Target, YunG: MADFSTPYDLYEALKAAWSSESSSSWSIENPAKGQCSVTSLVTQDLFGGSILKTKTYGGTHFYNAIDGVKWDMTVSQFDRPIPFEDRPATREEAMADTSEAQYHALKRRLELVLSSRSA

Starting design, a 64-residue minibinder: MKKLKKEVNELWDEMEEFFFYGPKSSDAKKYLEKFEKRIEKLGNSPAVQSVKILLDDLKRRVNQ

In silico complex, binder last:
């Protein structure tokens, strides 16, 4: 079980945990690419709150609201500005934008990143 | 508590506007310094840390 004190600590770990197993668009140059739905799900798992969505040039973008504050762990994926429409999304909507395999891959990678801390 | 979250949300909205056309302006670094100082004055609570992610991304875009 991953254990993070704040969502920001999760964000720092996510940068190392994102991989081609959690998004087919992953690259060294853009590790957050395509990771927004799987990241929003894991963020909700760990910190609760709700999932938000907005329309972008790349489709529906998912992010989080935790205790009335917005969090977008994957904003770096975009090469152009996006609007933040703050529309409510369900967990089912975010899951439909990814796969169980990609979601579980991110969770496994987060645990690996934490267990290897000195790597 | 509600005042802090209101300030964070207002800062997010200003940073979102900057996101659209501010990074390539001649004044971009000045606006980044302004945002950074506001974040520092708000402290280091989890609510404030949410806009640090956006600030980090804006810094990357300004430096490109």
């Amino acid at each position: 079980m991953a254990d993070f004190s704040t969502p920001y600590d999760l964000y720092e770990a996510l940068k190392a945990a994102w991989s081609s197993e959690s998004s087919s668009s992953w690259s060294i140059e853009n590790p957050a690419k395509g990771q927004c739905s799987v990241t929003s799900l894991v963020t909700q798992d760990l910190f609760g709150g709700s999932i938000l969505k907005t329309k972008t040039y790349g489709g529906t973008h998912f992010y989080n609201a935790i205790d009335g504050v917005k969090w977008d762990m994957t904003v770096s994926q975009f090469d152009r500005p996006i609007p933040f429409e703050d529309r409510p999304a369900t967990r089912e909507e975010a899951m439909a934008d990814t796969s169980e395999a990609q979601y579980h891959a991110l969770k496994r990678r987060l645990e690996l990143v934490l267990s290897s801390r000195s790597a | 508590m509600k005042k802090l979250k209101k300030e964070v949300n207002e800062l997010w909205d200003e940073m979102e506007e900057f996101f659209f056309y501010g990074p390539k302006s001649s004044d971009a670094k000045k606006y980044l310094e302004k945002f950074e100082k506001r974040i520092e004055k708000l402290g280091n609570s989890p609510a404030v840390q949410s806009v640090k992610i956006l600030l980090d991304d804006l810094k990357r875009r300004v430096n490109q």

The site on YunG combines a strand carrying Val69, Lys70 and Trp71, helical patches at Tyr8 and Tyr11 and at Val75 and Ser76, and a loop from Phe78 to Phe84 that offers both nonpolar side chains and exposed backbone. The binder's first helix runs from Lys5, beside target Val69, to Phe19 and Phe20, against that loop. Its third helix runs from Gln49, beside target Tyr8, to Arg61, which hydrogen-bonds to the backbone of target Phe78.

However plausible, all structures and binding effects here are computed predictions, not measurements.

## Variant 1: position 16

The variant with aspartate in place of Glu16 is dropped, as it is predicted to bind the target worse. The shorter side chain still touches target Phe84 but no longer hydrogen-bonds to its backbone, probably for lack of reach. Binder Phe20 also loses contact with target Ile82, and binder Arg60 loses its bond to target Ser76.

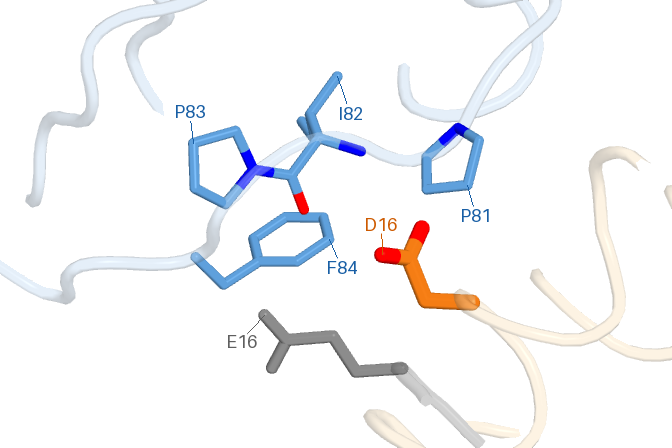
Aspartate (orange) in place of Glu16 (gray), with target Pro81, Ile82, Pro83 and Phe84 in blue. Each close-up shows one of several predicted models, with close polar atoms joined by dashes; only those that persist from model to model count as bonds in the text.

## Variant 2: positions 16, 19 and 49

Aspartate in place of Glu16, glutamine in place of Phe19 and phenylalanine in place of Gln49 together have a favorable predicted effect on binding. Position 49 gives up a hydrogen bond to target Thr6, but its new ring lies against target Trp71 as well as Tyr8. Binder Gln19 keeps the contact with target Pro81, and binder Asp16 again lacks the backbone bond. Binder Trp12, Pro46 and Leu54 gain contacts with target Trp71, Thr6 and Phe84, respectively.

Since Asp16 alone is unfavorable, the gain probably comes from one or both of its companions. All three mutations carry forward in the best design so far.

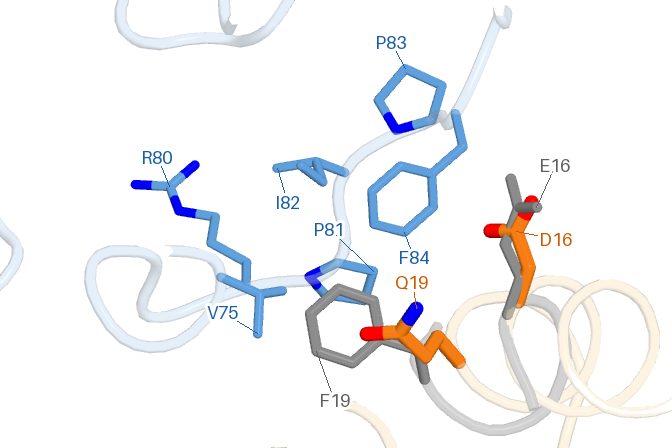
Glutamine in place of Phe19 and aspartate in place of Glu16, with target Val75 and Arg80 to Phe84.

## Variant 3: positions 47, 49 and 60

With leucine in place of Ala47, tyrosine in place of Phe49 and valine in place of Arg60, the complex is predicted to form less readily. Positions 47 and 49 keep their partners. Binder Arg60, which by now hydrogen-bonds to the backbone of target Phe78, gives way to a valine with no lasting contact. That loss may matter, but the mutations cannot be separated, and none is kept.

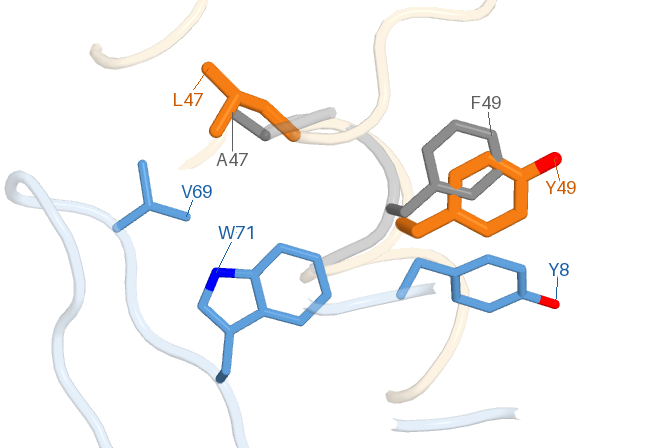
Tyrosine in place of Phe49 and leucine in place of Ala47, with target Tyr8, Val69 and Trp71.

## Variant 4: position 8

With isoleucine in place of the binder's Val8, the modelled grip is about as tight as before. Either residue only grazes target Val69, so the extra carbon seems to have little to engage. Valine stays.

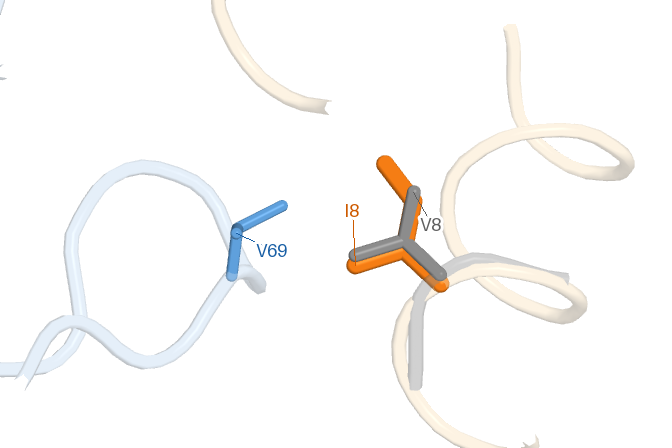
Isoleucine in place of Val8, with target Val69.

## Variant 5: position 49

The variant with glutamine in place of Phe49 is expected to bind worse and is dropped. Glutamine touches target Tyr8 but not Trp71, and binder Trp12, Phe20 and Ala47 also lose contacts, although binder Arg61 gains backbone hydrogen bonds. This reversal isolates Phe49 as a contributor, probably because its ring suits the target's neighboring aromatic side chains better than an amide does.

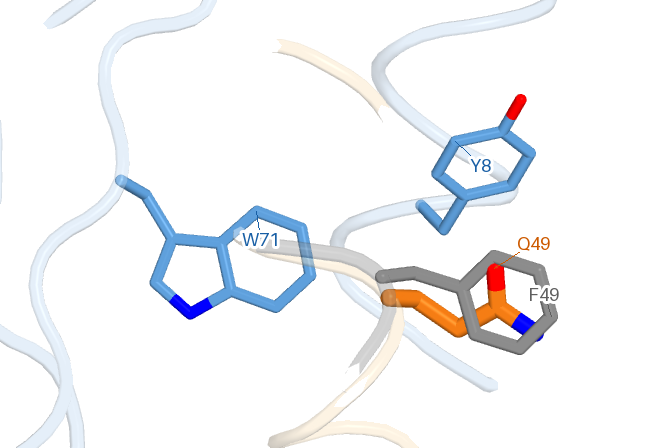
Glutamine in place of Phe49, with target Tyr8 and Trp71.

## Variant 6: position 47

Valine in place of Ala47 has essentially no computed effect on binding. The larger side chain rests against target Val69, as alanine does, and finds no new partner. Alanine stays.

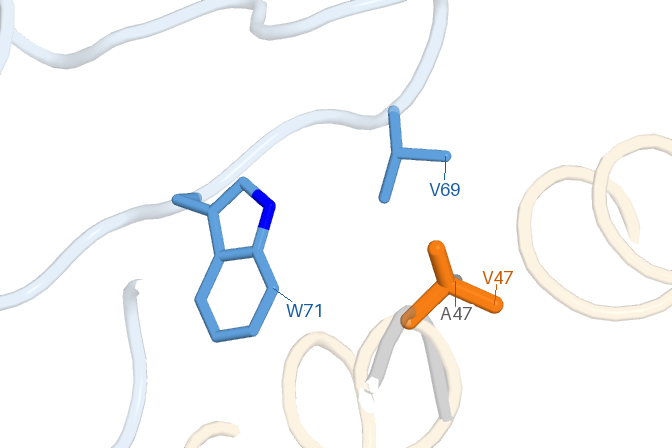
Valine in place of Ala47, with target Val69 and Trp71.

## Variant 7: position 16

With phenylalanine in place of Asp16, the complex is predicted to form less readily. The ring reaches target Val75, Pro81 and Ile82 in addition to Phe84, but its neighbors shift. Binder Gln19 loses target Pro81, while binder Trp12 and Phe20 trade target Trp71 and Ile82 for other partners. The bulky ring may be competing for surface that the helix already covers. Aspartate stays.

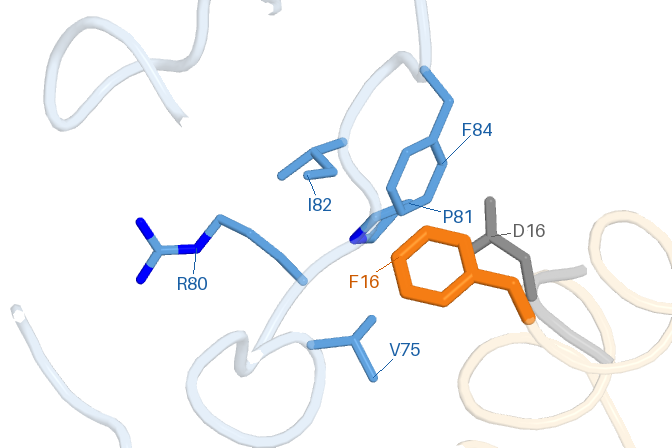
Phenylalanine in place of Asp16, with the old binder laid onto the new pose, beside target Val75, Pro81, Ile82 and Phe84.

## Variant 8: position 47

With glutamine in place of Ala47, the predicted grip is no tighter or looser to speak of. The contact with target Val69 persists, suggesting that this position accepts polar and nonpolar side chains alike. Alanine is retained.

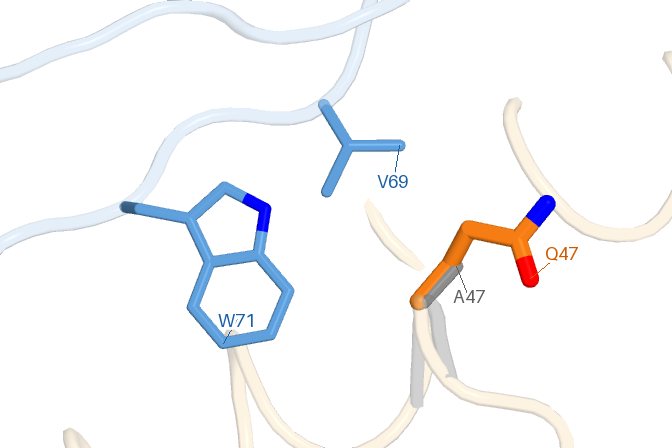
Glutamine in place of Ala47, with target Val69 and Trp71.

## Variant 9: position 57

The variant with serine in place of Asp57 is a keeper, predicted to bind the target better. Both residues touch target Val75, and a small, neutral side chain is plausibly easier to bury against that nonpolar surface than a carboxylate. Binder Gln19 gains a hydrogen bond to the backbone of target Ile82, and the bond to target Phe78 passes from binder Arg60 to Arg61. This becomes the best design so far.

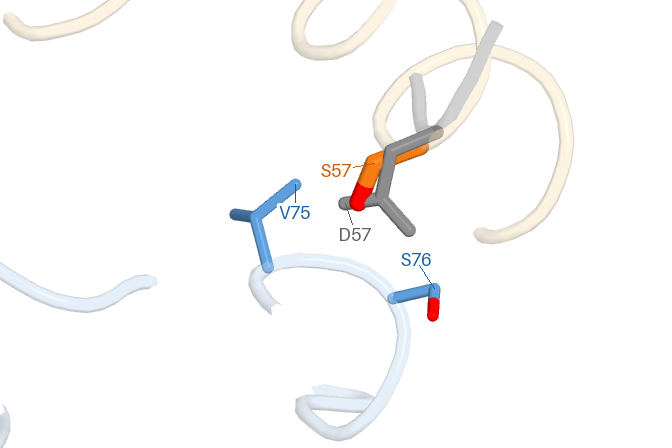
Serine in place of Asp57, with target Val75 and Ser76.

## Variant 10: position 61

The computed effect of glutamine in place of Arg61 is unfavorable. Glutamine keeps the backbone bond to target Phe78 and the contacts with target Asp79 and Arg80, even adding a bond to the latter's backbone, so the local contacts do not explain the result. Charge might, since a positive group disappears beside target Asp79, and binder Asp13 comes close to the like-charged target Asp86. Arginine stays.

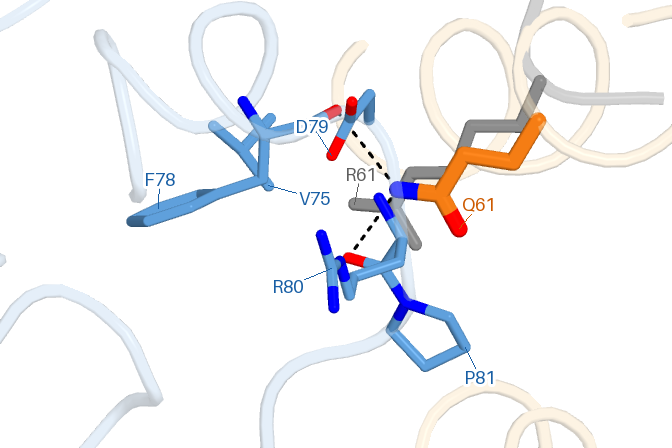
Glutamine in place of Arg61, with target Val75 and Phe78 to Pro81.

## Variant 11: positions 13, 20 and 54

With proline in place of Asp13, arginine in place of Phe20 and tyrosine in place of Leu54, the complex is expected to form far less readily. Proline removes a salt bridge to target Lys70 and tends to disrupt helices. Arginine only skims target Pro81, Ile82 and Pro83, where the ring had rested. Tyrosine adds contact with target Val75, while binder Arg61 loses its bond to target Phe78. Any of the mutations could contribute, and all are discarded.

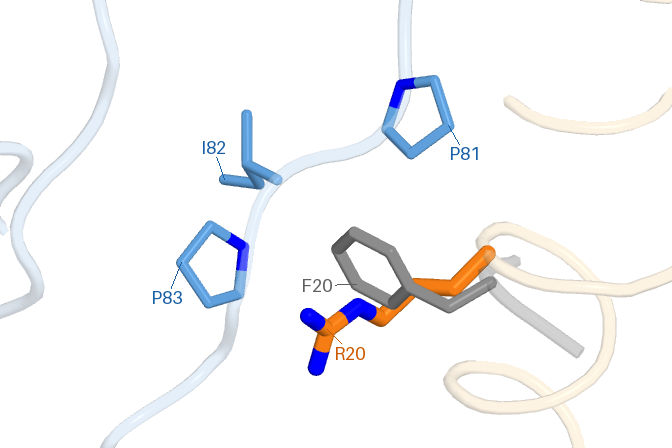
Arginine in place of Phe20, with target Pro81, Ile82 and Pro83.

## Variant 12: position 20

With tyrosine in place of Phe20, the modelled grip is looser than before. Both rings lie on target Pro81, Ile82 and Pro83, so the contacts offer no explanation, though a hydroxyl may be costly on this nonpolar patch. Phenylalanine stays.

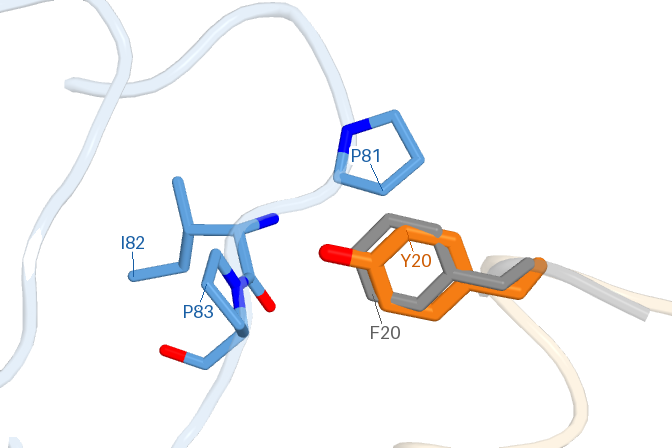
Tyrosine in place of Phe20, with target Pro81, Ile82 and Pro83.

## Variant 13: positions 5, 20 and 64

The variant with arginine in place of Lys5, leucine in place of Phe20 and histidine in place of Gln64 is dropped for weaker predicted binding. Arginine preserves lysine's contacts with target Asp67 and Val69, and histidine loses only a glancing touch on target Asp79. Leucine keeps target Pro83 but misses Pro81 and Ile82. That reduced coverage is a likely cause, though not an isolated one, and binder Asp13 also nears target Asp86.

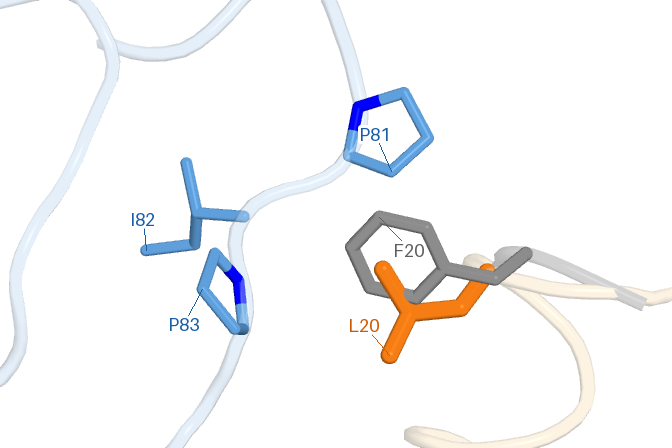
Leucine in place of Phe20, with target Pro81, Ile82 and Pro83.

## Variant 14: position 19

Phenylalanine in place of Gln19 has an unfavorable predicted effect on binding. The ring still touches target Pro81, but the hydrogen bond to the backbone of target Ile82 disappears. Binder Asp13 again approaches target Asp86, and new contacts from binder Trp12 and Asp16 evidently do not compensate. Glutamine stays, its advantage probably lying in an amide that can bond to the loop.

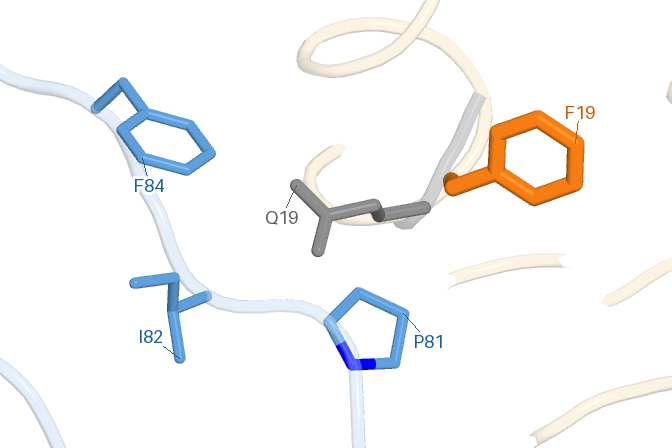
Phenylalanine in place of Gln19, with target Pro81, Ile82 and Phe84.

## Variant 15: position 57

With arginine in place of Ser57, the complex is predicted to form much less readily. The new arginine still touches target Val75 and takes over the bond to target Phe78 from binder Arg61. Binder Gln19 loses its bond to target Ile82, and binder Leu54 leaves target Phe84. Serine stays, and its advantage over both aspartate and arginine suggests a need for something small and uncharged.

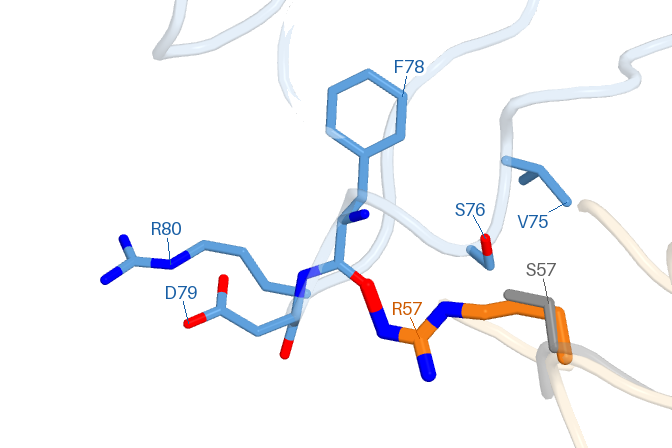
Arginine in place of Ser57, with target Val75, Ser76 and Phe78 to Arg80.

## Variant 16: positions 5, 9 and 12

With asparagine in place of Lys5, aspartate in place of Asn9 and tyrosine in place of Trp12, the computed grip is far looser. Position 5 keeps its contacts. Aspartate, lacking asparagine's donor group, loses the hydrogen bond to the backbone of target Gly68. Tyrosine touches target Lys70 and Phe84 but, unlike the larger tryptophan, misses target Trp71. Either loss could matter, and nothing carries forward.

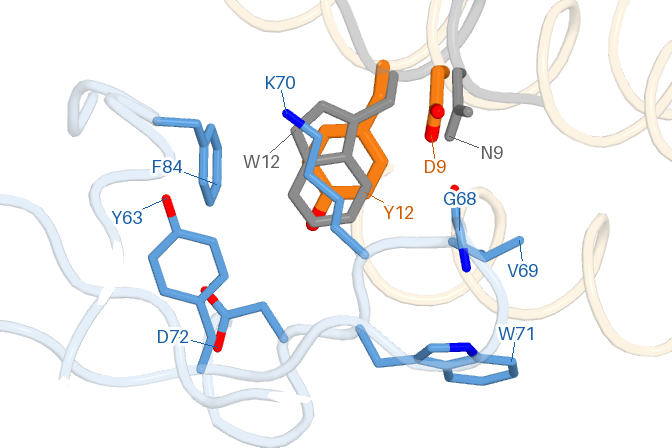
Tyrosine in place of Trp12 and aspartate in place of Asn9, with target Tyr63, Gly68 to Asp72 and Phe84.

## Variant 17: positions 9, 60 and 61

The variant with alanine in place of Asn9, leucine in place of Arg60 and valine in place of Arg61 is expected to bind far worse and is dropped. Positions 9 and 61 lose their backbone bonds to target Gly68 and Phe78, although valine still lies against the loop. Position 60 loses only a faint contact with target Ser76. Nonpolar side chains seem unable to make up for those bonds, but each mutation's share is unknown.

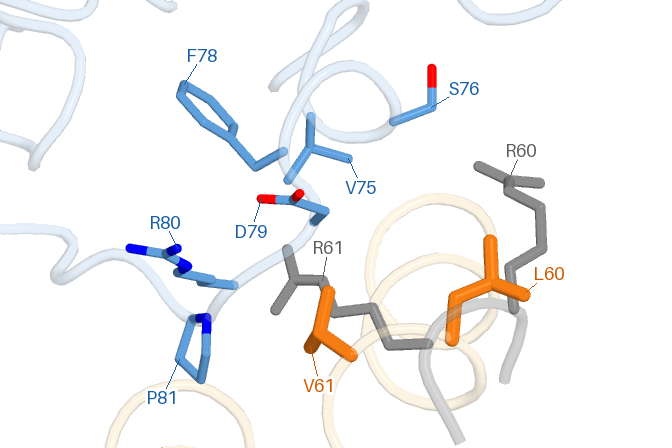
Valine in place of Arg61 and leucine in place of Arg60, with target Val75, Ser76 and Phe78 to Pro81.

## Variant 18: position 50

The predicted effect of valine in place of Ser50 is strongly unfavorable. Valine touches target Val69 as well as Trp71, but the hydrogen bond to the backbone of target Lys70 is lost. Binder Phe49 and Leu54 also part from target Trp71 and Phe84. The branched side chain may wedge the helix away from a strand where serine fits closely. Serine stays.

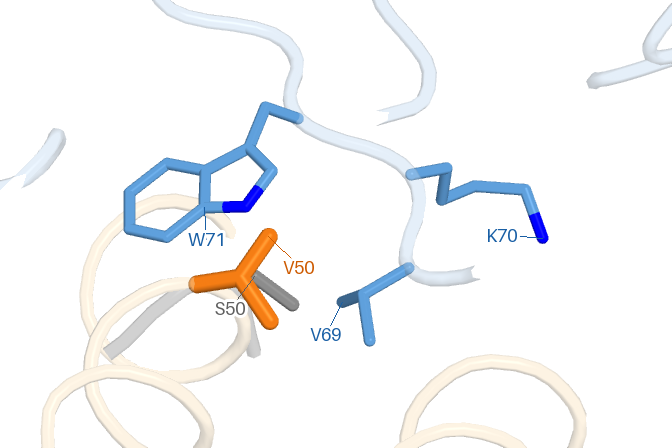
Valine in place of Ser50, with target Val69, Lys70 and Trp71.

## The resulting design

The best design overall is variant 9: MKKLKKEVNELWDEMDEFQFYGPKSSDAKKYLEKFEKRIEKLGNSPAVFSVKILLDSLKRRVNQ

It carries aspartate in place of Glu16, glutamine in place of Phe19, phenylalanine in place of Gln49 and serine in place of Asp57. It is predicted to bind far better than the starting design, and its interface is modelled with confidence.

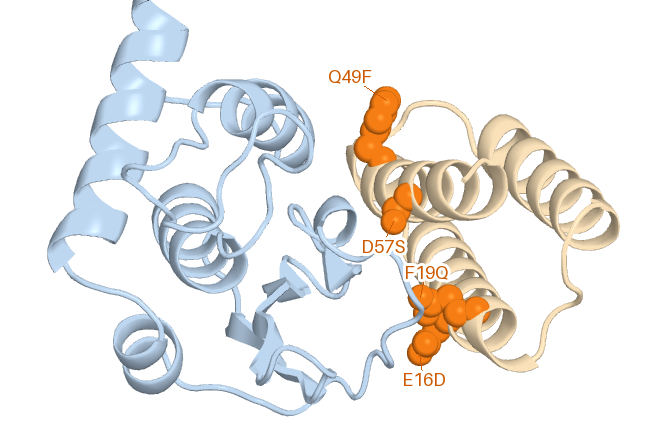
The whole final complex, with the target pale blue, the binder pale orange and the side chains that differ from the start as orange spheres.

## What YunG wants from a binder

The predictions favor aromatic rings on the target's nonpolar patches: binder Phe49 against target Tyr8 and Trp71, and binder Phe20 across target Pro81 to Pro83, where even tyrosine does worse. Binder Trp12, Ile53 and Leu54 complete this surface, although none is tested alone.

They also favor side chains that hydrogen-bond to the target's backbone. Single mutations support binder Gln19, Ser50 and Arg61, which bond to target Ile82, Lys70 and Phe78, respectively, and the arginine's charge may help too. Binder Asn9, bonded to target Gly68, and binder Asp13, paired with target Lys70, look worth keeping on the weaker evidence of combined mutations. Position 57, beside target Val75, does best with a small, neutral serine.

The predictions argue against valine at binder position 50, charged residues at 57 and phenylalanine at 16 or 19, while the single mutations at 8 and 47 make little difference. Asp16 is carried along without evidence that it helps: glutamate is favored in the starting design and remains untested in the final one.